A tyrosine sits on a helix of this Sel1 repeat family protein from Burkholderiales, near a leucine-rich loop and several charged side chains. That surface was the site for a 73-residue helical minibinder. All structures and binding effects here are model predictions, and experiments might show something different.

Target: MLLSSGMEDEAIKMTRKAAIRGSLAAQVRLARFGEAAGISHEESDRIVDQAEVEIHEDDATAHWALWGAYDLLLGSCEYEERSRRCLAHLEAFARITGDPQAVFAVGVNYAYGRIGVESSIEQAVDWFYCAAALGHPEAMRAIRKVRNA

Starting binder: MNEETKELLKKIVEKIRENADGINMEELVKEIRKDMRKLAMSIGSFSDYQEVRKEIDKAFKEFKAKLEERKKK

Predicted starting complex, target first:
């Protein structure tokens, strides 16, 4: 998710239009822009909190947006819960879309663990095999790395 | 990984480590939020993102471990 220098205002404008039309993903993306979009930290947290309640389990773009929001430490929950939700939304996105890079990223998270989610070599290997089957170029090397550590 | 991302990552990790004796987790989050946003905007690839995330999580794990040890005394 790269933003080119000089295009941020246009990205915010388009995101605001989509958010007004009801896109949950766009509302969360707007909260991630924060003060650049005229949104305080407190309002960003409220937007993320509401999106967590409202999200439909099949809304892949909202899962992706929430993954990014929790990665930026938004939301009013404690860090451990943010960390768990971050991975849970990435997993949901990966399961819905089959995106090889997202599937691989879930595997990486289980390989080293994160606060609130204990590492699991077994789960990491399972996710990496899925990523390999989907064509991810680093997945087999990642399996060898975690088994030899 | 470009130089801006490396410098921001280093700054954030140093803040996490420097604050391990003085503040709680949510105070730390407030201290680094601005830099986290800048860091996220500087990242040029998903591979770089994964490396950045690993380093930040490692620093948070260390912070939490030190915080828990302080509470046991």

The first design combined Met25Leu and Arg37Gln in the binder's second helix with Phe46Leu and Lys61Arg in its third. On the target, Met25 touched that tyrosine, Tyr79; Arg37 hydrogen-bonded to Arg32's backbone; Phe46 lay against Trp67, Gln101 and Ala105; and Lys61 gripped the Tyr112–Ile115 stretch. Computationally, the variant bound less well than the start. Leu25 kept its contact, but the other three positions lost some, possibly explaining the decline.

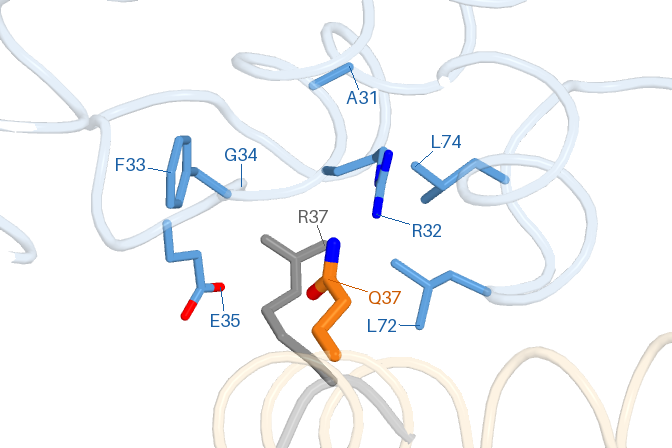
Arg37Gln near target Arg32 and Leu72, with the old side chain gray, the new orange and target residues blue. These views use one predicted model apiece and draw its polar contacts as dashes; only those that persist from model to model count as bonds in the text.

Lys54Trp, Phe60Ile and Lys64Pro replaced residues touching target Tyr112, Tyr79 and Glu80, respectively. The predicted outcome against the running best, still the start, was a loss. Trp54 and Ile60 kept their partners, but Pro64 gave up a salt bridge and may have distorted the third helix.

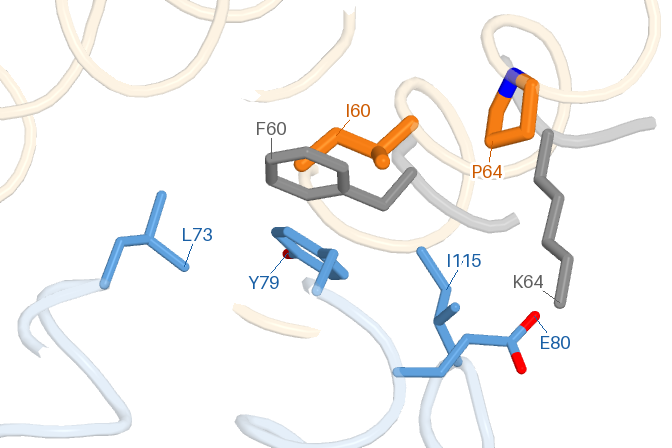
Phe60Ile and Lys64Pro with target Tyr79, Glu80 and Ile115.

Glu26Phe and Arg37Leu came next. In the second helix, Glu26 had bonded to target Arg82 and Tyr79's backbone, and Arg37 to Arg32's backbone. Modelled binding was far weaker, with no reliable placement. Neither hydrophobic side chain could make those polar bonds, a plausible cause.

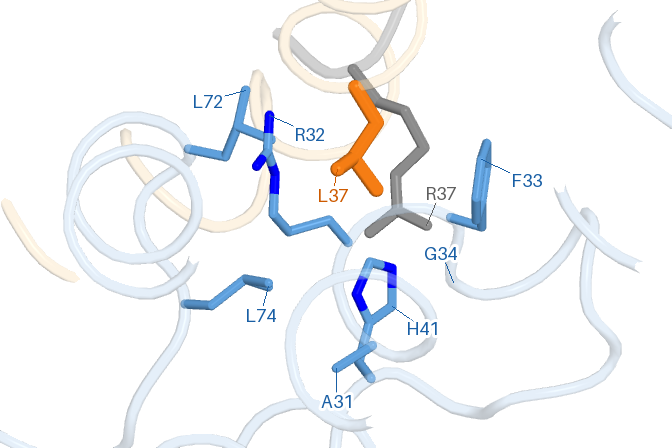
Arg37Leu near target Arg32 and Phe33.

Val29Trp and Arg53Tyr changed a valine resting on target Leu73 and an arginine bonded to target Asp71 and Tyr79. Predicted binding was greatly weakened, leaving the complex uncertain. Crowding by tryptophan or loss of the Asp71 salt bridge could have been responsible.

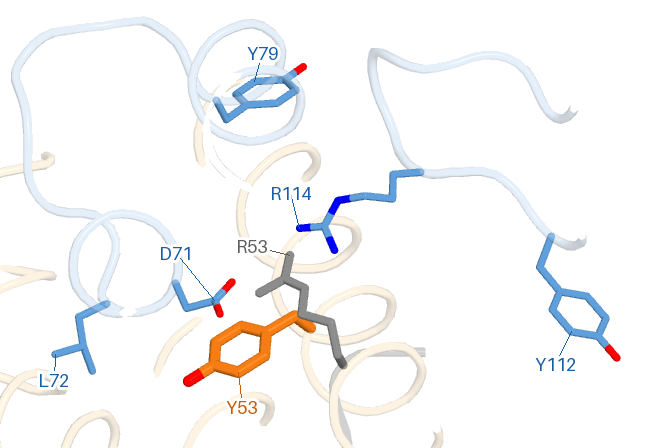
Arg53Tyr near target Asp71 and Tyr79.

Glu26Leu, Arg37Ser and Arg53Ile removed the charges facing target Arg82, Arg32 and Asp71. The change seemed to hurt badly in the model, which found no convincing arrangement. Losing salt bridges on both helices probably contributed.

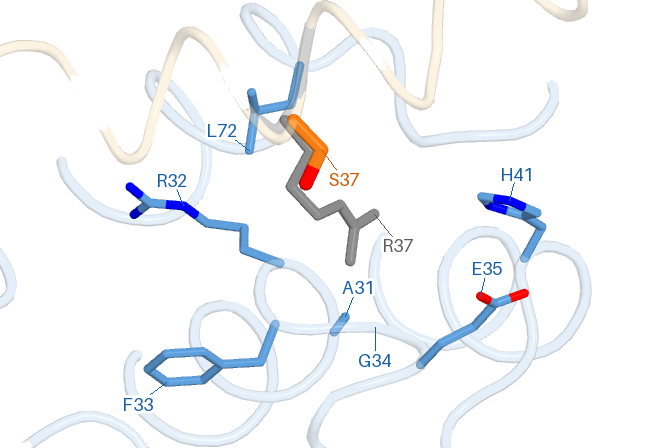
Arg37Ser, overlaid on the earlier design's pose, near target Arg32 and Phe33.

Ser47Thr, Asp57Glu, Phe60Met and Arg70Val all lay in the third helix. Asp57 had hydrogen-bonded to target Tyr112 and Phe60 had touched Tyr79, while the other two had no lasting partners. Predicted affinity rose, making this the running best. Glu57 now bonded to Tyr79 and Ile115's backbone and lay against Arg114, while Met60 stayed on Tyr79. Glutamate's extra reach may have helped, though it was not tested alone.

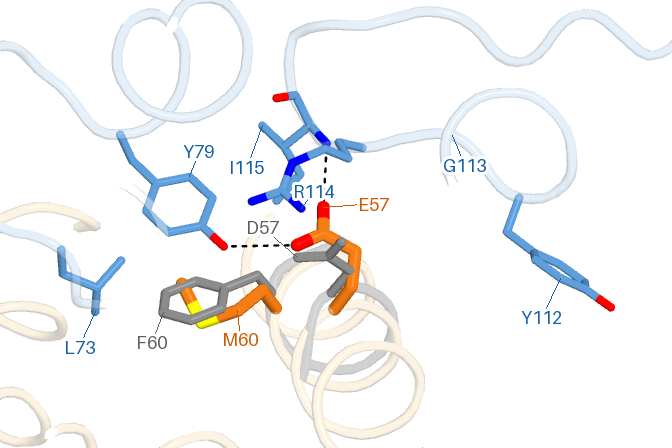
Asp57Glu and Phe60Met with target Tyr79, Tyr112, Arg114 and Ile115.

Ala40Asp, Phe46Arg and Arg53Asp altered residues that grazed target Leu72, rested on Trp67 and paired with Asp71, respectively. Computationally, this binder fared far worse than the running best and had no dependable pose. Charges in hydrophobic surroundings, and an aspartate facing Asp71, were both likely liabilities.

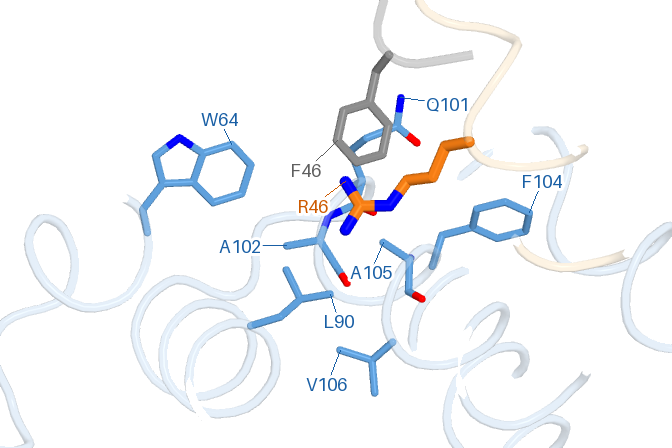
Phe46Arg, overlaid on the earlier design's pose, near target Trp64, Gln101 and Ala105.

Arg33Pro, Tyr49Phe and Lys64Arg followed. Arg33 had formed a salt bridge with target Asp45, Tyr49 a hydrogen bond with Asp71, and Lys64 a salt bridge with Glu80. The predicted outcome was a heavy loss, with the binder's position unresolved. Proline may have disrupted the second helix, and phenylalanine lacked the hydroxyl for Asp71.

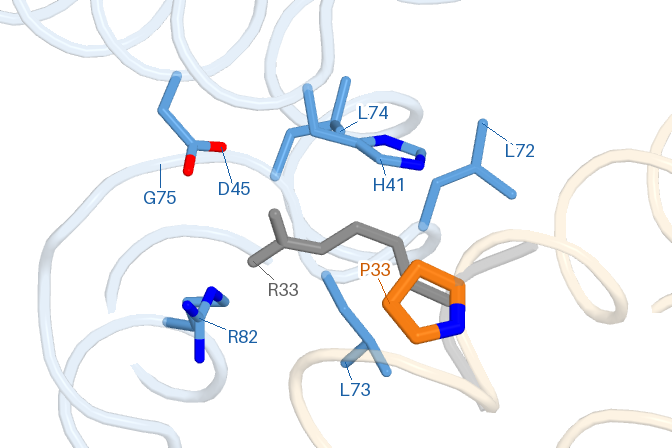
Arg33Pro, overlaid on the earlier design's pose, near target His41, Asp45 and Leu73.

Arg33Leu and Lys64His revisited the partners of target Asp45 and Glu80. Modelled binding was much weaker, again without a trustworthy complex. Leucine suits a helix, so the missing positive charges seemed a likelier cause than broken structure.

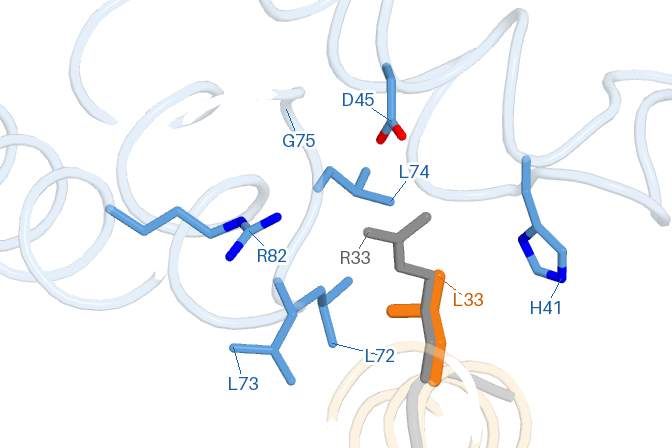
Arg33Leu, overlaid on the earlier design's pose, near target Asp45 and Leu73.

Lys34Glu, Met41Leu and Lys54Val came next. Lys34 had brushed target Glu35 and His41, Met41 had grazed Leu2 and Phe33, and Lys54 had leaned on Tyr112. Predicted binding improved, and all three mutations were kept. Val54 still touched Tyr112 and the other two remained peripheral. Elsewhere, binder Arg33, Met36 and Phe46 gained packing on target Leu74, Leu73 and Trp64, suggesting a snugger overall fit.

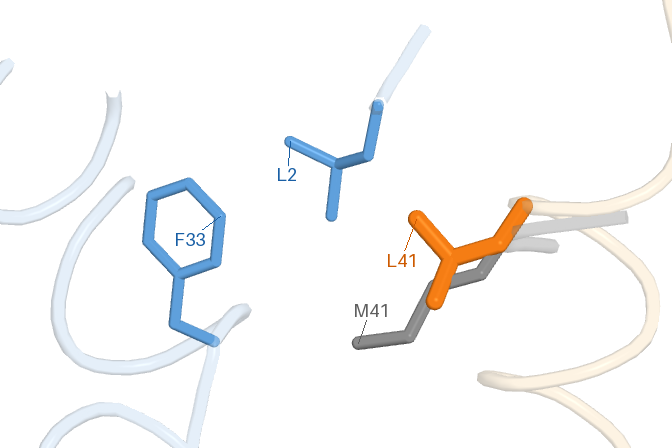
Met41Leu near target Leu2 and Phe33.

Ile32Met, Glu34Asp and Gln50Phe changed residues that touched target Leu73, grazed His41, and lay against Ala105 and Val108, respectively. They seemed to do nothing for predicted binding and were dropped. Met32 kept Leu73, Asp34 bonded to His41 and Phe50 added Phe104, but binder Phe46 lost Trp67 and Ala105, perhaps cancelling the benefit.

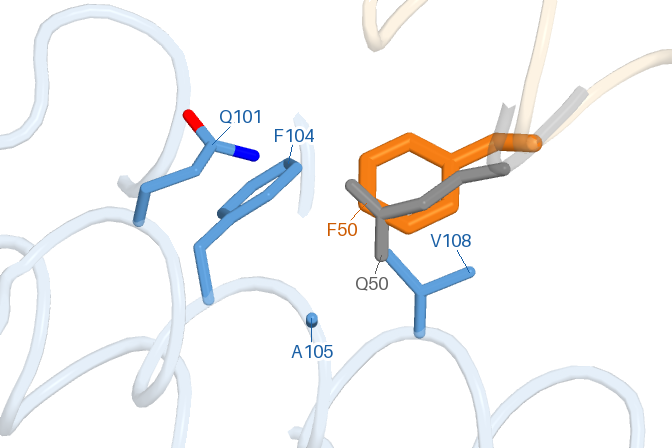
Gln50Phe with target Phe104, Ala105 and Val108.

Glu14Asp, in the first helix, and Ile43Ala, in a loop, replaced residues with no stable target contact. Computed affinity rose, and this became the running best. Neither new residue engaged the target, but binder Arg37 gained a salt bridge with target Glu8, and binder Gln50 a hydrogen bond to Ala105's backbone. Any effect was presumably indirect.

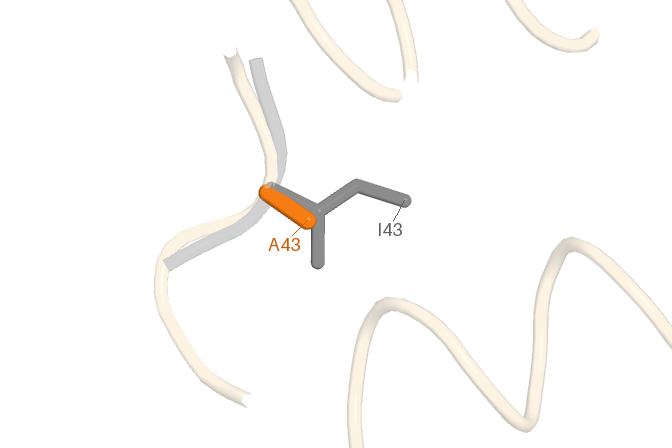
Ile43Ala, with no target residue close enough to draw.

Leu41Lys, Tyr49Arg, Glu57Arg and Lys61Glu were tried together. On the target, Leu41 had grazed Glu8, Tyr49 and Glu57 had bonded to Asp71 and Tyr79, and Lys61 to Tyr112's backbone. Computationally, the variant bound far less well. Lys41 paired with Glu8 as binder Arg37 let go, and Glu61 lost the backbone bond. Arg49 sat near the like-charged target Arg32, and Arg57 turned to Asn109. Abandoning Asp71 and Tyr79 was probably costly.

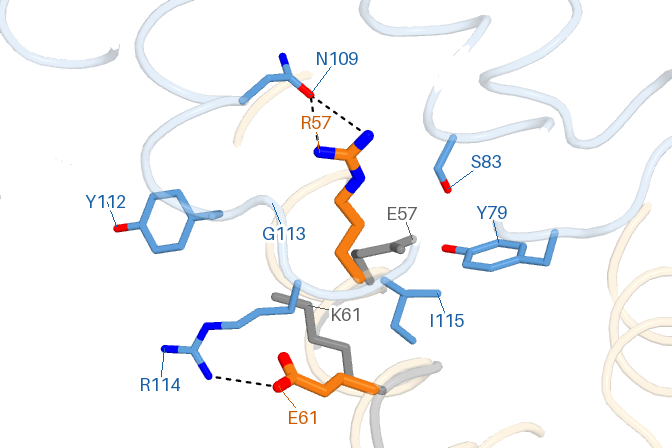
Glu57Arg and Lys61Glu with target Tyr79, Asn109 and Arg114.

Met60Tyr and Lys61Leu changed neighbors touching target Tyr79 and the Tyr112–Ile115 stretch. The predicted outcome was a large loss. Tyr60 added Ile115, while Leu61 kept only that residue. Binder Glu26 lost its bond to Tyr79's backbone, and binder Ala40 and Tyr49 slipped off Leu72, so the new pair may have shifted the helices.

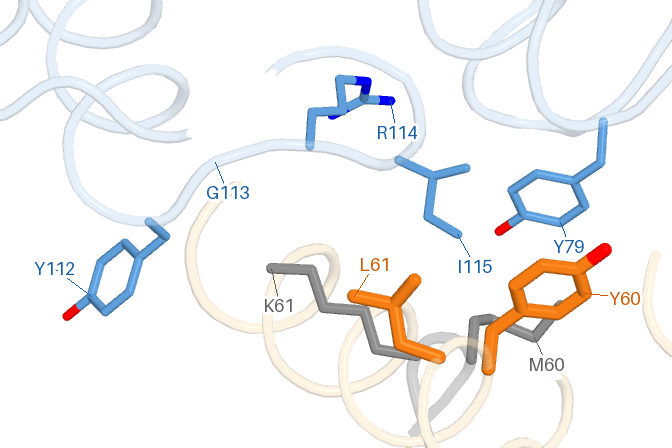
Met60Tyr and Lys61Leu with target Tyr79, Tyr112 and Ile115.

Glu4Lys and Lys30Leu altered residues in the first and second helices that lacked steady partners. Modelled binding was on par with the running best, which stood. The replacements made no lasting contact either, which likely explained the indifference.

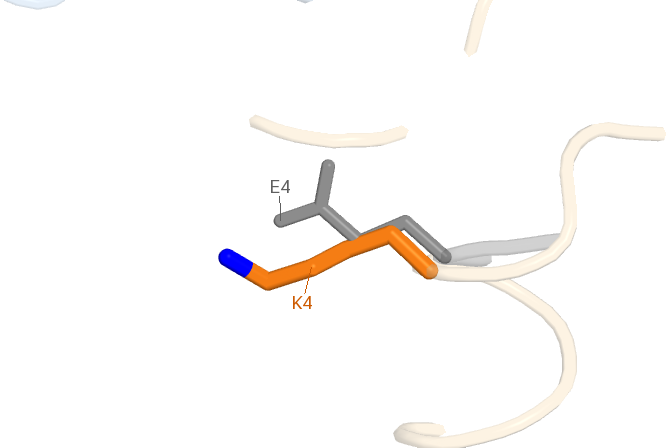
Glu4Lys, with no target residue near enough to show.

Tyr49His and Glu57Gln were conservative swaps of the residues bonded to target Asp71 and Tyr79. Predicted binding was sharply weakened. His49 lost its hold on the target and Gln57 retained only packing on Arg114, suggesting that merely similar side chains could not sustain these hydrogen bonds.

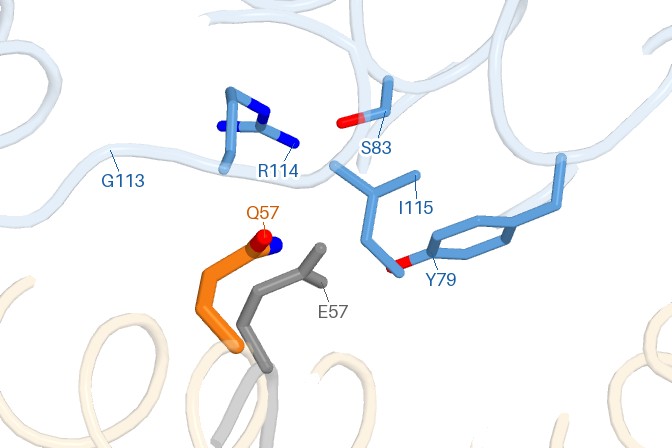
Glu57Gln with target Tyr79, Arg114 and Ile115.

Phe46Met and Lys61Glu changed the ring against target Trp64, Trp67, Gln101 and Ala105, and the lysine bonded to Tyr112's backbone. They seemed to make little difference to predicted binding and were not kept. Met46 retained Trp67 and Gln101, and Glu61 only Ile115. Lysine's bond thus looked dispensable, pointing to the accompanying mutations in the earlier losses involving position 61.

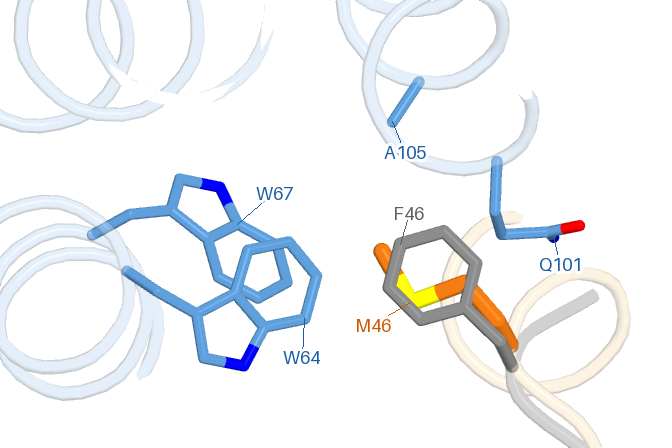
Phe46Met with target Trp64, Trp67, Gln101 and Ala105.

The best design overall carried Glu14Asp, Lys34Glu, Met41Leu, Ile43Ala, Ser47Thr, Lys54Val, Asp57Glu, Phe60Met and Arg70Val. It was predicted to bind far better than the start, with a confidently modelled interface.

Final binder: MNEETKELLKKIVDKIRENADGINMEELVKEIREDMRKLALSAGSFTDYQEVRVEIEKAMKEFKAKLEEVKKK

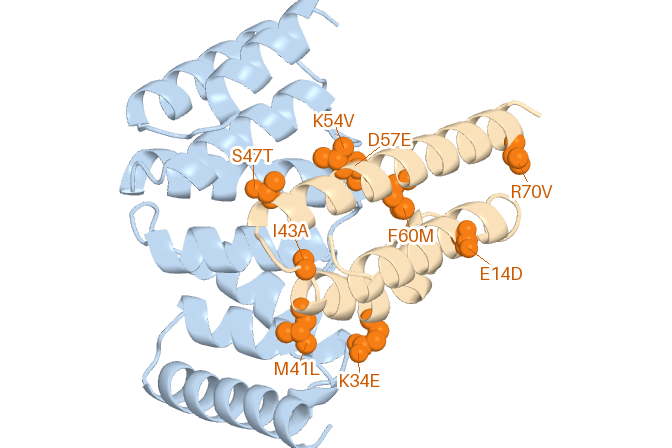
The final complex, with the target pale blue, the binder pale orange and the side chains changed from the start as orange spheres.

The predictions favored two helices that matched the target's charges: binder Glu26 for target Arg82, Arg33 for Asp45, Arg37 for Glu8, Arg53 for Asp71 and Lys64 for Glu80. They also favored tyrosine at binder position 49 and glutamate at 57, hydrogen-bonding to target Asp71 and Tyr79. Hydrophobic side chains completed the fit, with binder Met25, Val29 and Met60 around target Tyr79, binder Ile32, Met36 and Ala40 along the leucine loop, and phenylalanine or methionine at binder position 46 against target Trp67.

Mutations always came in groups, so individual preferences remain inferences. Binder position 61 tolerated a charge reversal, but the predictions argued against stripping the salt bridges, replacing Tyr49, putting proline in the contact helices or pushing charge into the hydrophobic patches.